Biochemist: Which surface does the binder cover? The target is a bacterial putative kinase inhibitor protein, and the design is a 64-residue minibinder.

Target: MTAPFTLTSPAFNNNDTLPLAQVHNGAGGANRSPELHWANPPAGTKSFALTCYDPDAPTGSGFWHWYIINLPADVHSLAENVAVDGLPAGARHGRNDYGDYNYGGACPPPGHGAHRYIFTIHALDCDHLDLPQDVTTARIGFTVWQHSLGSASLTATFGR

Starting binder: RKLTEEEKYEEFAKASREFEKMVAKGKSLKEIKEALLKIWNAEGFAEEDKKYFLSLLDEMWKKQ

Structural biologist: Binder helices 1 and 3 cover a helical stretch of the target bearing Ala138, Arg139, Phe142 and Trp145, and helix 1 also reaches the target loop around Ser61. All structures and binding outcomes here are computed predictions, not measurements.

Biochemist: Binder Glu10, in helix 1, rests against target Ala138. Does E10V make the binder stick better?

Structural biologist: No, predicted binding is worse, so the starting design remains the incumbent, our best so far. Valine only grazes Ala138, perhaps because its short, branched side chain lacks glutamate's reach.

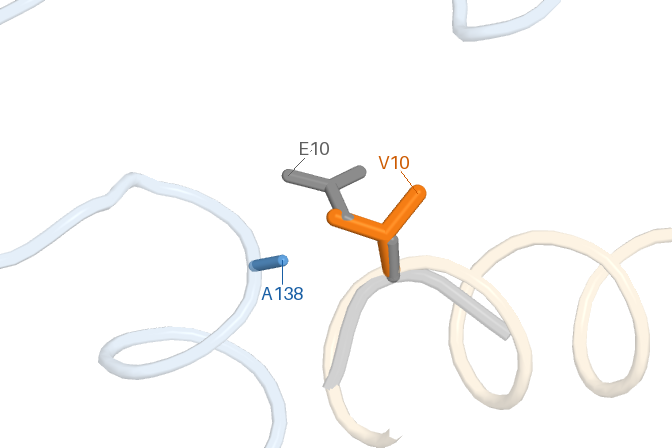
E10V beside target Ala138, with the old side chain gray, the new one orange and target residues blue. Only one of the repeated predictions is pictured each time, with dashes for its possible hydrogen bonds; the description keeps to bonds found in a majority of the models.

Biochemist: Binder Lys14, in helix 1, has no steady target contact. What does K14R do to engagement?

Structural biologist: Engagement is predicted to strengthen, and K14R joins the incumbent. Arginine finds no lasting partner either, so the contacts don't explain the gain.

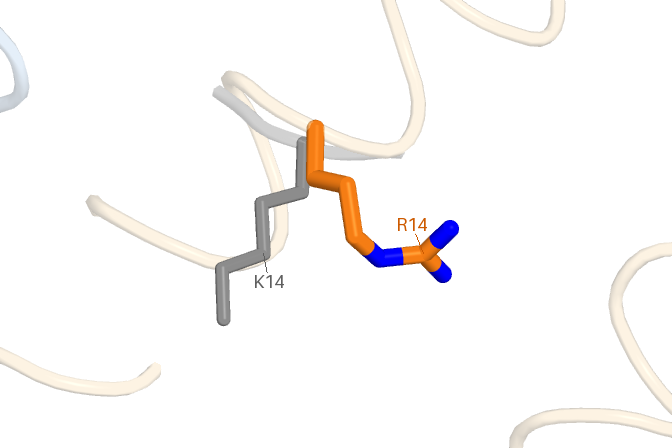
K14R, with no target residue near enough to draw.

Biochemist: Binder Arg17, in helix 1, lies against target Ser61. How does R17H affect the bound state?

Structural biologist: The modelled bound state is stabilised, and R17H is carried forward. Histidine sits against target Gly60 and Ser61 and hydrogen-bonds to the backbone of Pro55 and Gly60. Its compact ring seems to place polar atoms where the loop's backbone can use them.

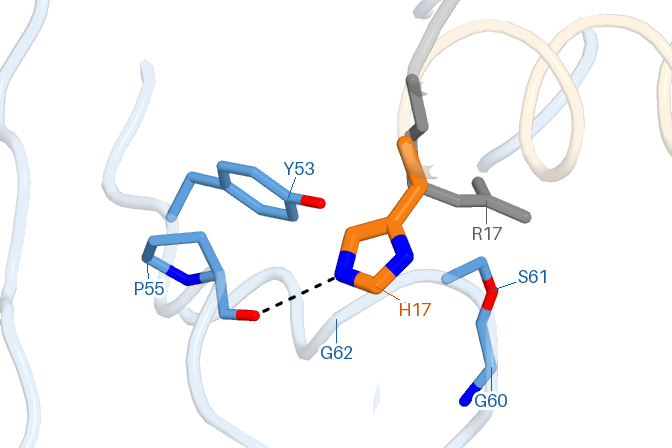
R17H with target Tyr53, Pro55, Gly60, Ser61 and Gly62.

Biochemist: Binder Lys62, in helix 3, makes no persistent target contact. Does K62A improve binding?

Structural biologist: No, predicted binding stays roughly where it was, and the incumbent stands. Alanine also stays off the target, so there is probably little to gain or lose.

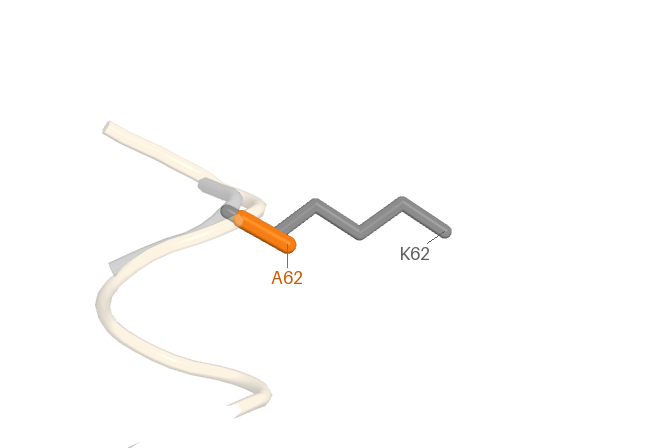
K62A, with no target residue close enough to show.

Biochemist: Next door, binder Lys63 leans on target Trp145 and hydrogen-bonds to its backbone. What follows for engagement with K63I?

Structural biologist: Far weaker engagement is predicted, so Lys63 stays. The variant cannot be placed reliably on the target. Isoleucine's side chain is shorter and cannot donate that hydrogen bond, which may explain the loss.

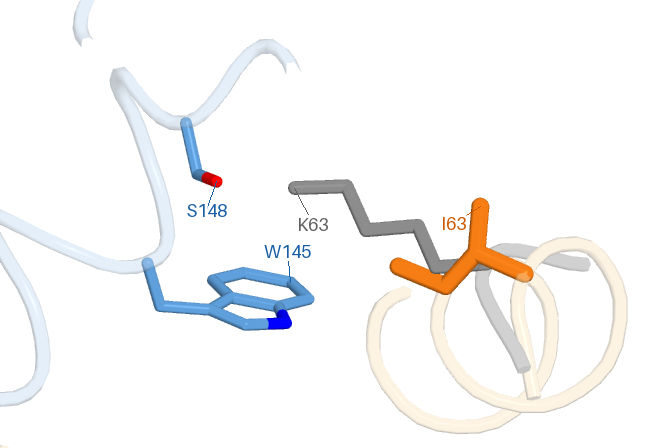
K63I laid onto the earlier design's pose, with target Trp145 and Ser148.

Biochemist: Binder Tyr9, in helix 1, contacts target Ala138, Arg139 and Phe142. How would you characterise the bound state after Y9S?

Structural biologist: Severely destabilised in the prediction, and the mutation is dropped. No dependable binding arrangement emerges. Serine is presumably too small to replace a ring spanning that patch.

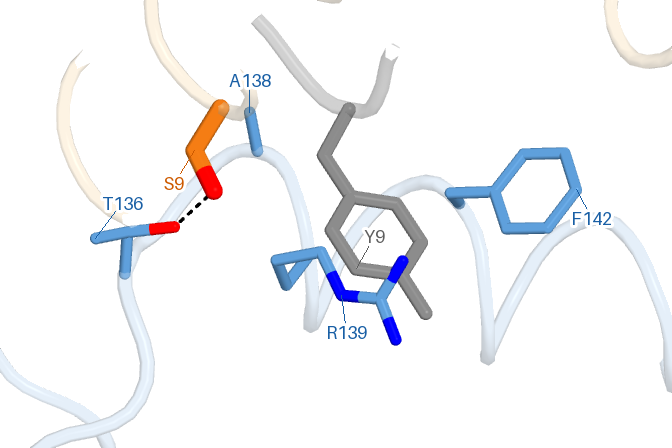
Y9S with target Thr136, Ala138, Arg139 and Phe142.

Biochemist: Binder Ser16, in helix 1, has no regular partner on the target. Does S16K help it stick?

Structural biologist: Yes, predicted binding improves, making K14R/S16K/R17H the incumbent. Lysine reaches target Trp145. Its long hydrocarbon stem and positive tip can both suit an aromatic ring, a plausible source of the gain.

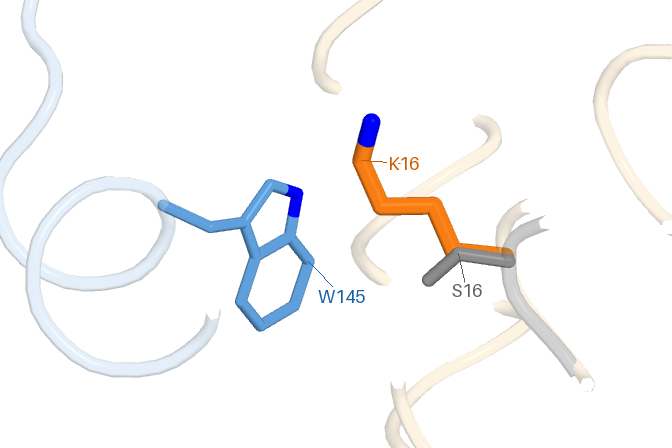
S16K beside target Trp145.

Biochemist: With binder Lys16 now against target Trp145, what do you predict for K16Y?

Structural biologist: Probably weaker engagement, so lysine is kept. Tyrosine only brushes Trp145, suggesting that a rigid ring cannot settle where the flexible chain does.

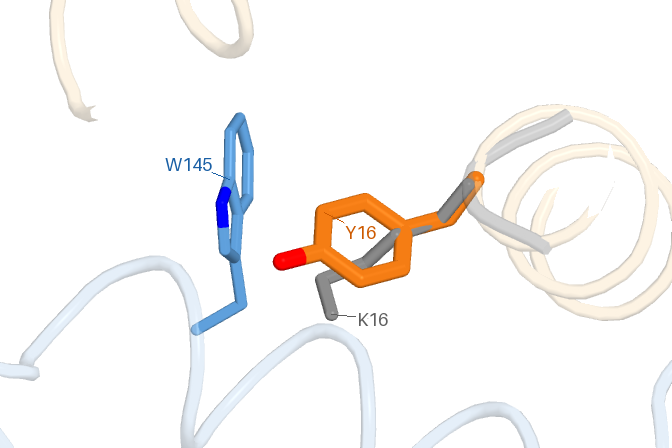
K16Y beside target Trp145.

Biochemist: In the incumbent, binder Arg14 lightly touches target Gly60 and Ser61. What is the impact of R14Y on the bound state?

Structural biologist: It is predicted to be destabilised, and Arg14 remains. Tyrosine skims the same residues, so the contacts again leave the preference for arginine unexplained.

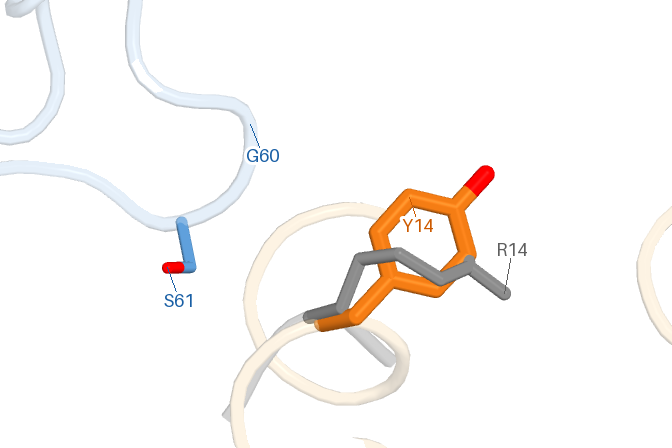
R14Y with target Gly60 and Ser61.

Biochemist: Binder Glu59, in helix 3, rests on target Trp145. Does E59D tighten binding?

Structural biologist: No, computed binding is about the same, and the incumbent keeps glutamate. Aspartate still meets Trp145, so this contact apparently tolerates a shorter side chain.

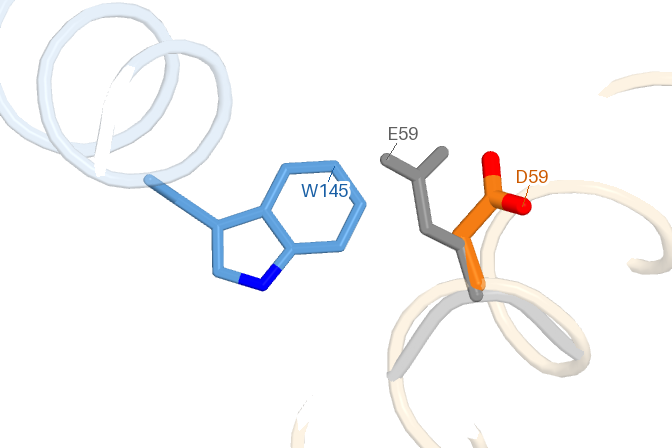
E59D beside target Trp145.

Biochemist: Back to binder Glu10, against target Ala138. What is the consequence of E10W for engagement?

Structural biologist: It is expected to be much weaker, so Glu10 stays. The binder's placement becomes uncertain. Tryptophan may be too bulky, though valine also lost ground, so glutamate's polarity or flexibility could matter in both rounds.

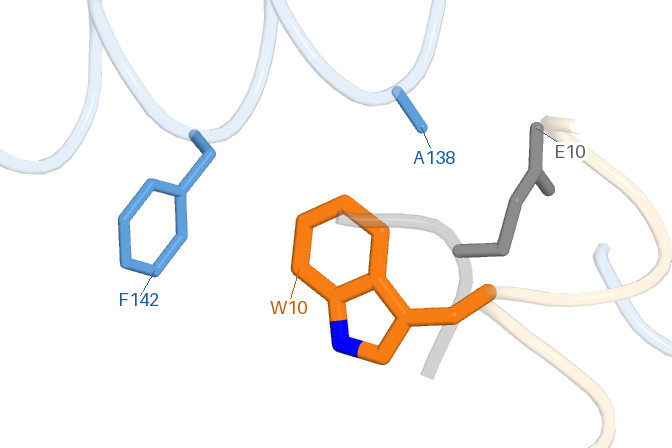
E10W with target Ala138 and Phe142.

Biochemist: Binder Tyr52, in helix 3, makes only glancing contact with target Phe142. How does the bound state respond to Y52K?

Structural biologist: It is strongly destabilised in the prediction, and the incumbent holds. There is no trustworthy pose, and so faint a contact hardly explains so large a loss. The ring might support the binder's own helix packing.

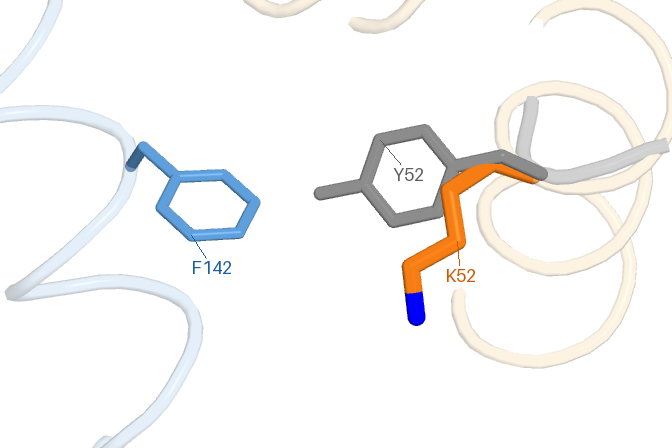
Y52K laid onto the earlier design's pose, with target Phe142.

Biochemist: E59Q removes the charge from binder Glu59, which sits against target Trp145. Does the binder stick better?

Structural biologist: No, predicted binding hardly moves, and the mutation is not adopted. Glutamine keeps the Trp145 contact, suggesting that the negative charge is dispensable.

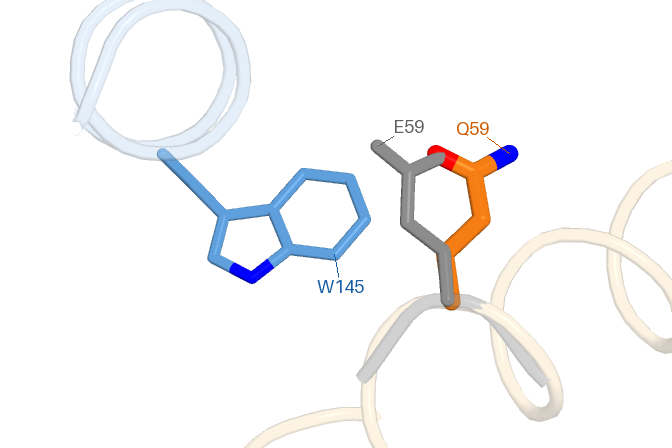
E59Q beside target Trp145.

Biochemist: Binder Glu6, in helix 1, hydrogen-bonds to target Thr136 in the starting design but only grazes it in the incumbent. What do you predict for E6D?

Structural biologist: Probably no change in engagement, so Glu6 remains. Aspartate has no steady hold on the target, which implies that the remaining touch contributes little.

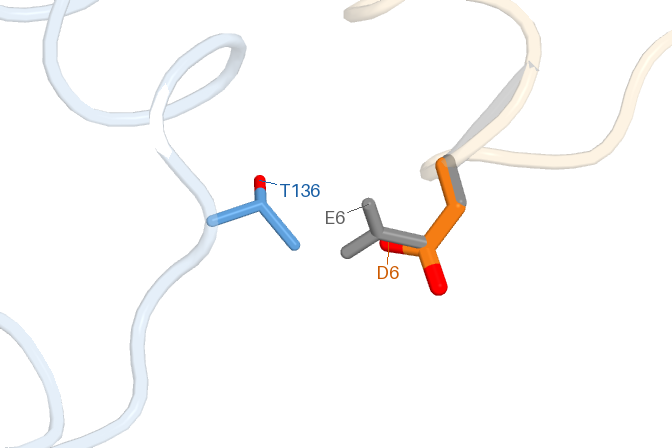
E6D beside target Thr136.

Biochemist: Binder Phe12, in helix 1, nestles against target Phe142 and Trp145. What does F12M do to the bound state?

Structural biologist: The modelled complex is greatly destabilised, and Phe12 is retained. Methionine loses Trp145 and scarcely reaches Phe142. Being hydrophobic seems insufficient here, where a broad, flat ring can meet both aromatic partners.

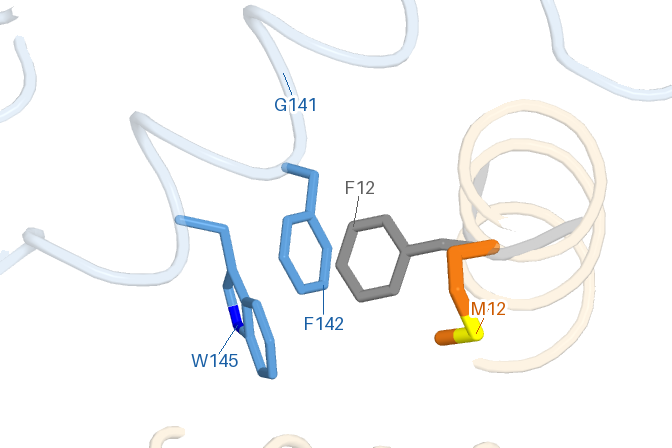
F12M with target Gly141, Phe142 and Trp145.

Biochemist: Binder Glu20, in helix 1, just brushes target Tyr53. Does E20R improve binding?

Structural biologist: No, predicted binding is far worse, so Glu20 stays. The variant has no well-defined position on the target. Charge reversal or added length might be responsible, but the light contact doesn't settle it.

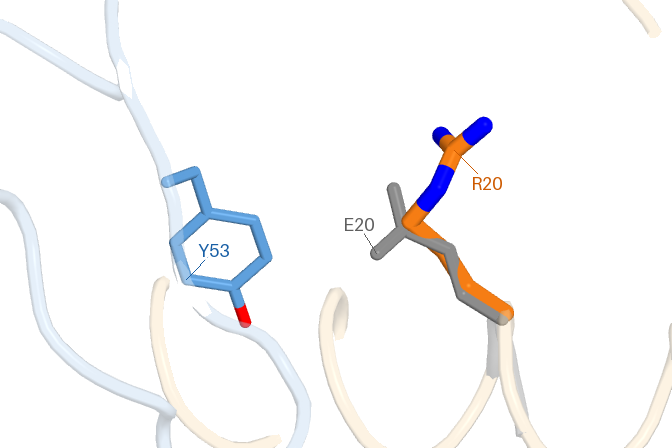
E20R laid onto the earlier design's pose, with target Tyr53.

Biochemist: Binder His17 touches target Gly60 and Ser61 and hydrogen-bonds to the backbone of Pro55 and Gly60. What happens to engagement with the reversion H17R?

Structural biologist: It is predicted to weaken, and histidine is kept. Arginine falls back to touching only Ser61, supporting the idea that histidine's advantage comes from its fit to the loop backbone.

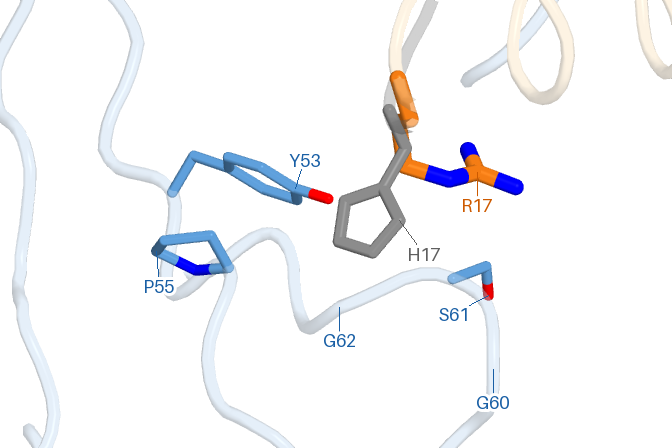
H17R with target Tyr53, Pro55, Gly60, Ser61 and Gly62.

Biochemist: Where binder Glu59 meets target Trp145, how would E59W affect the bound state?

Structural biologist: It is heavily destabilised in the prediction, leaving the incumbent unchanged. No reliable pose emerges. Since aspartate and glutamine are tolerated, tryptophan's bulk is a likelier cause than the lost charge.

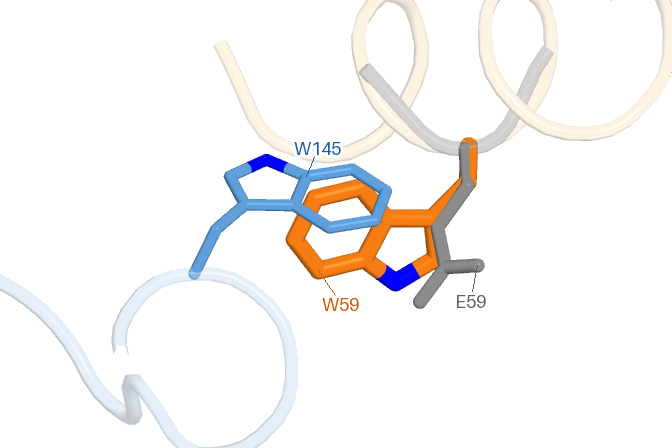
E59W laid onto the earlier design's pose, with target Trp145.

Biochemist: Which design comes out best overall?

Structural biologist: The one carrying K14R/S16K/R17H. It is predicted to bind far better than the start, with a confidently modelled interface.

Final binder: RKLTEEEKYEEFARAKHEFEKMVAKGKSLKEIKEALLKIWNAEGFAEEDKKYFLSLLDEMWKKQ

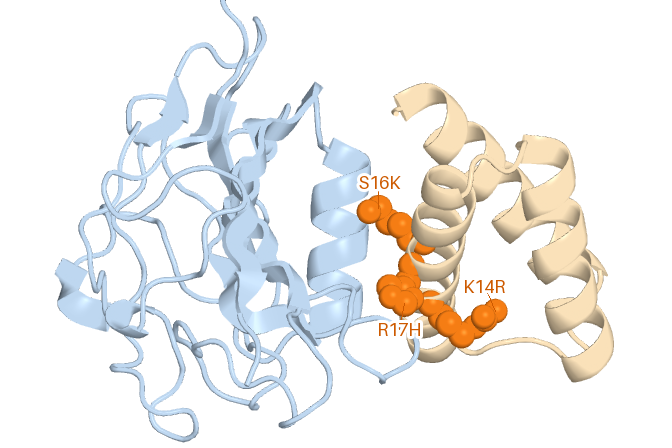
The whole final complex, with the target pale blue, the binder pale orange and the K14R/S16K/R17H side chains as orange spheres.

Biochemist: So what does this target want from a binder?

Structural biologist: The predictions favor aromatic rings against its helical patch: binder Tyr9 on target Ala138, Arg139 and Phe142, and binder Phe12 on target Phe142 and Trp145. Around Trp145 they favor long, flexible lysines at binder positions 16 and 63, the latter bonding to the target backbone. Binder Leu56 and Met60 add hydrophobic contact there, though no round tests them. At the target's Pro55 and Gly60, the preference is for a compact hydrogen-bonding side chain, binder His17.

They also favor keeping binder Glu10 against target Ala138, along with binder Arg14, Glu20 and Tyr52, whose faint contacts understate their predicted importance. Binder positions 6 and 62 tolerate the shorter residues tried, and position 59 accepts modest polar ones. The changes to avoid are removing the rings at 9, 12 or 52, putting tryptophan at 10 or 59, placing arginine at 20, and trading the long charged side chains at 10, 14, 16 or 63 for the branched or aromatic ones tried.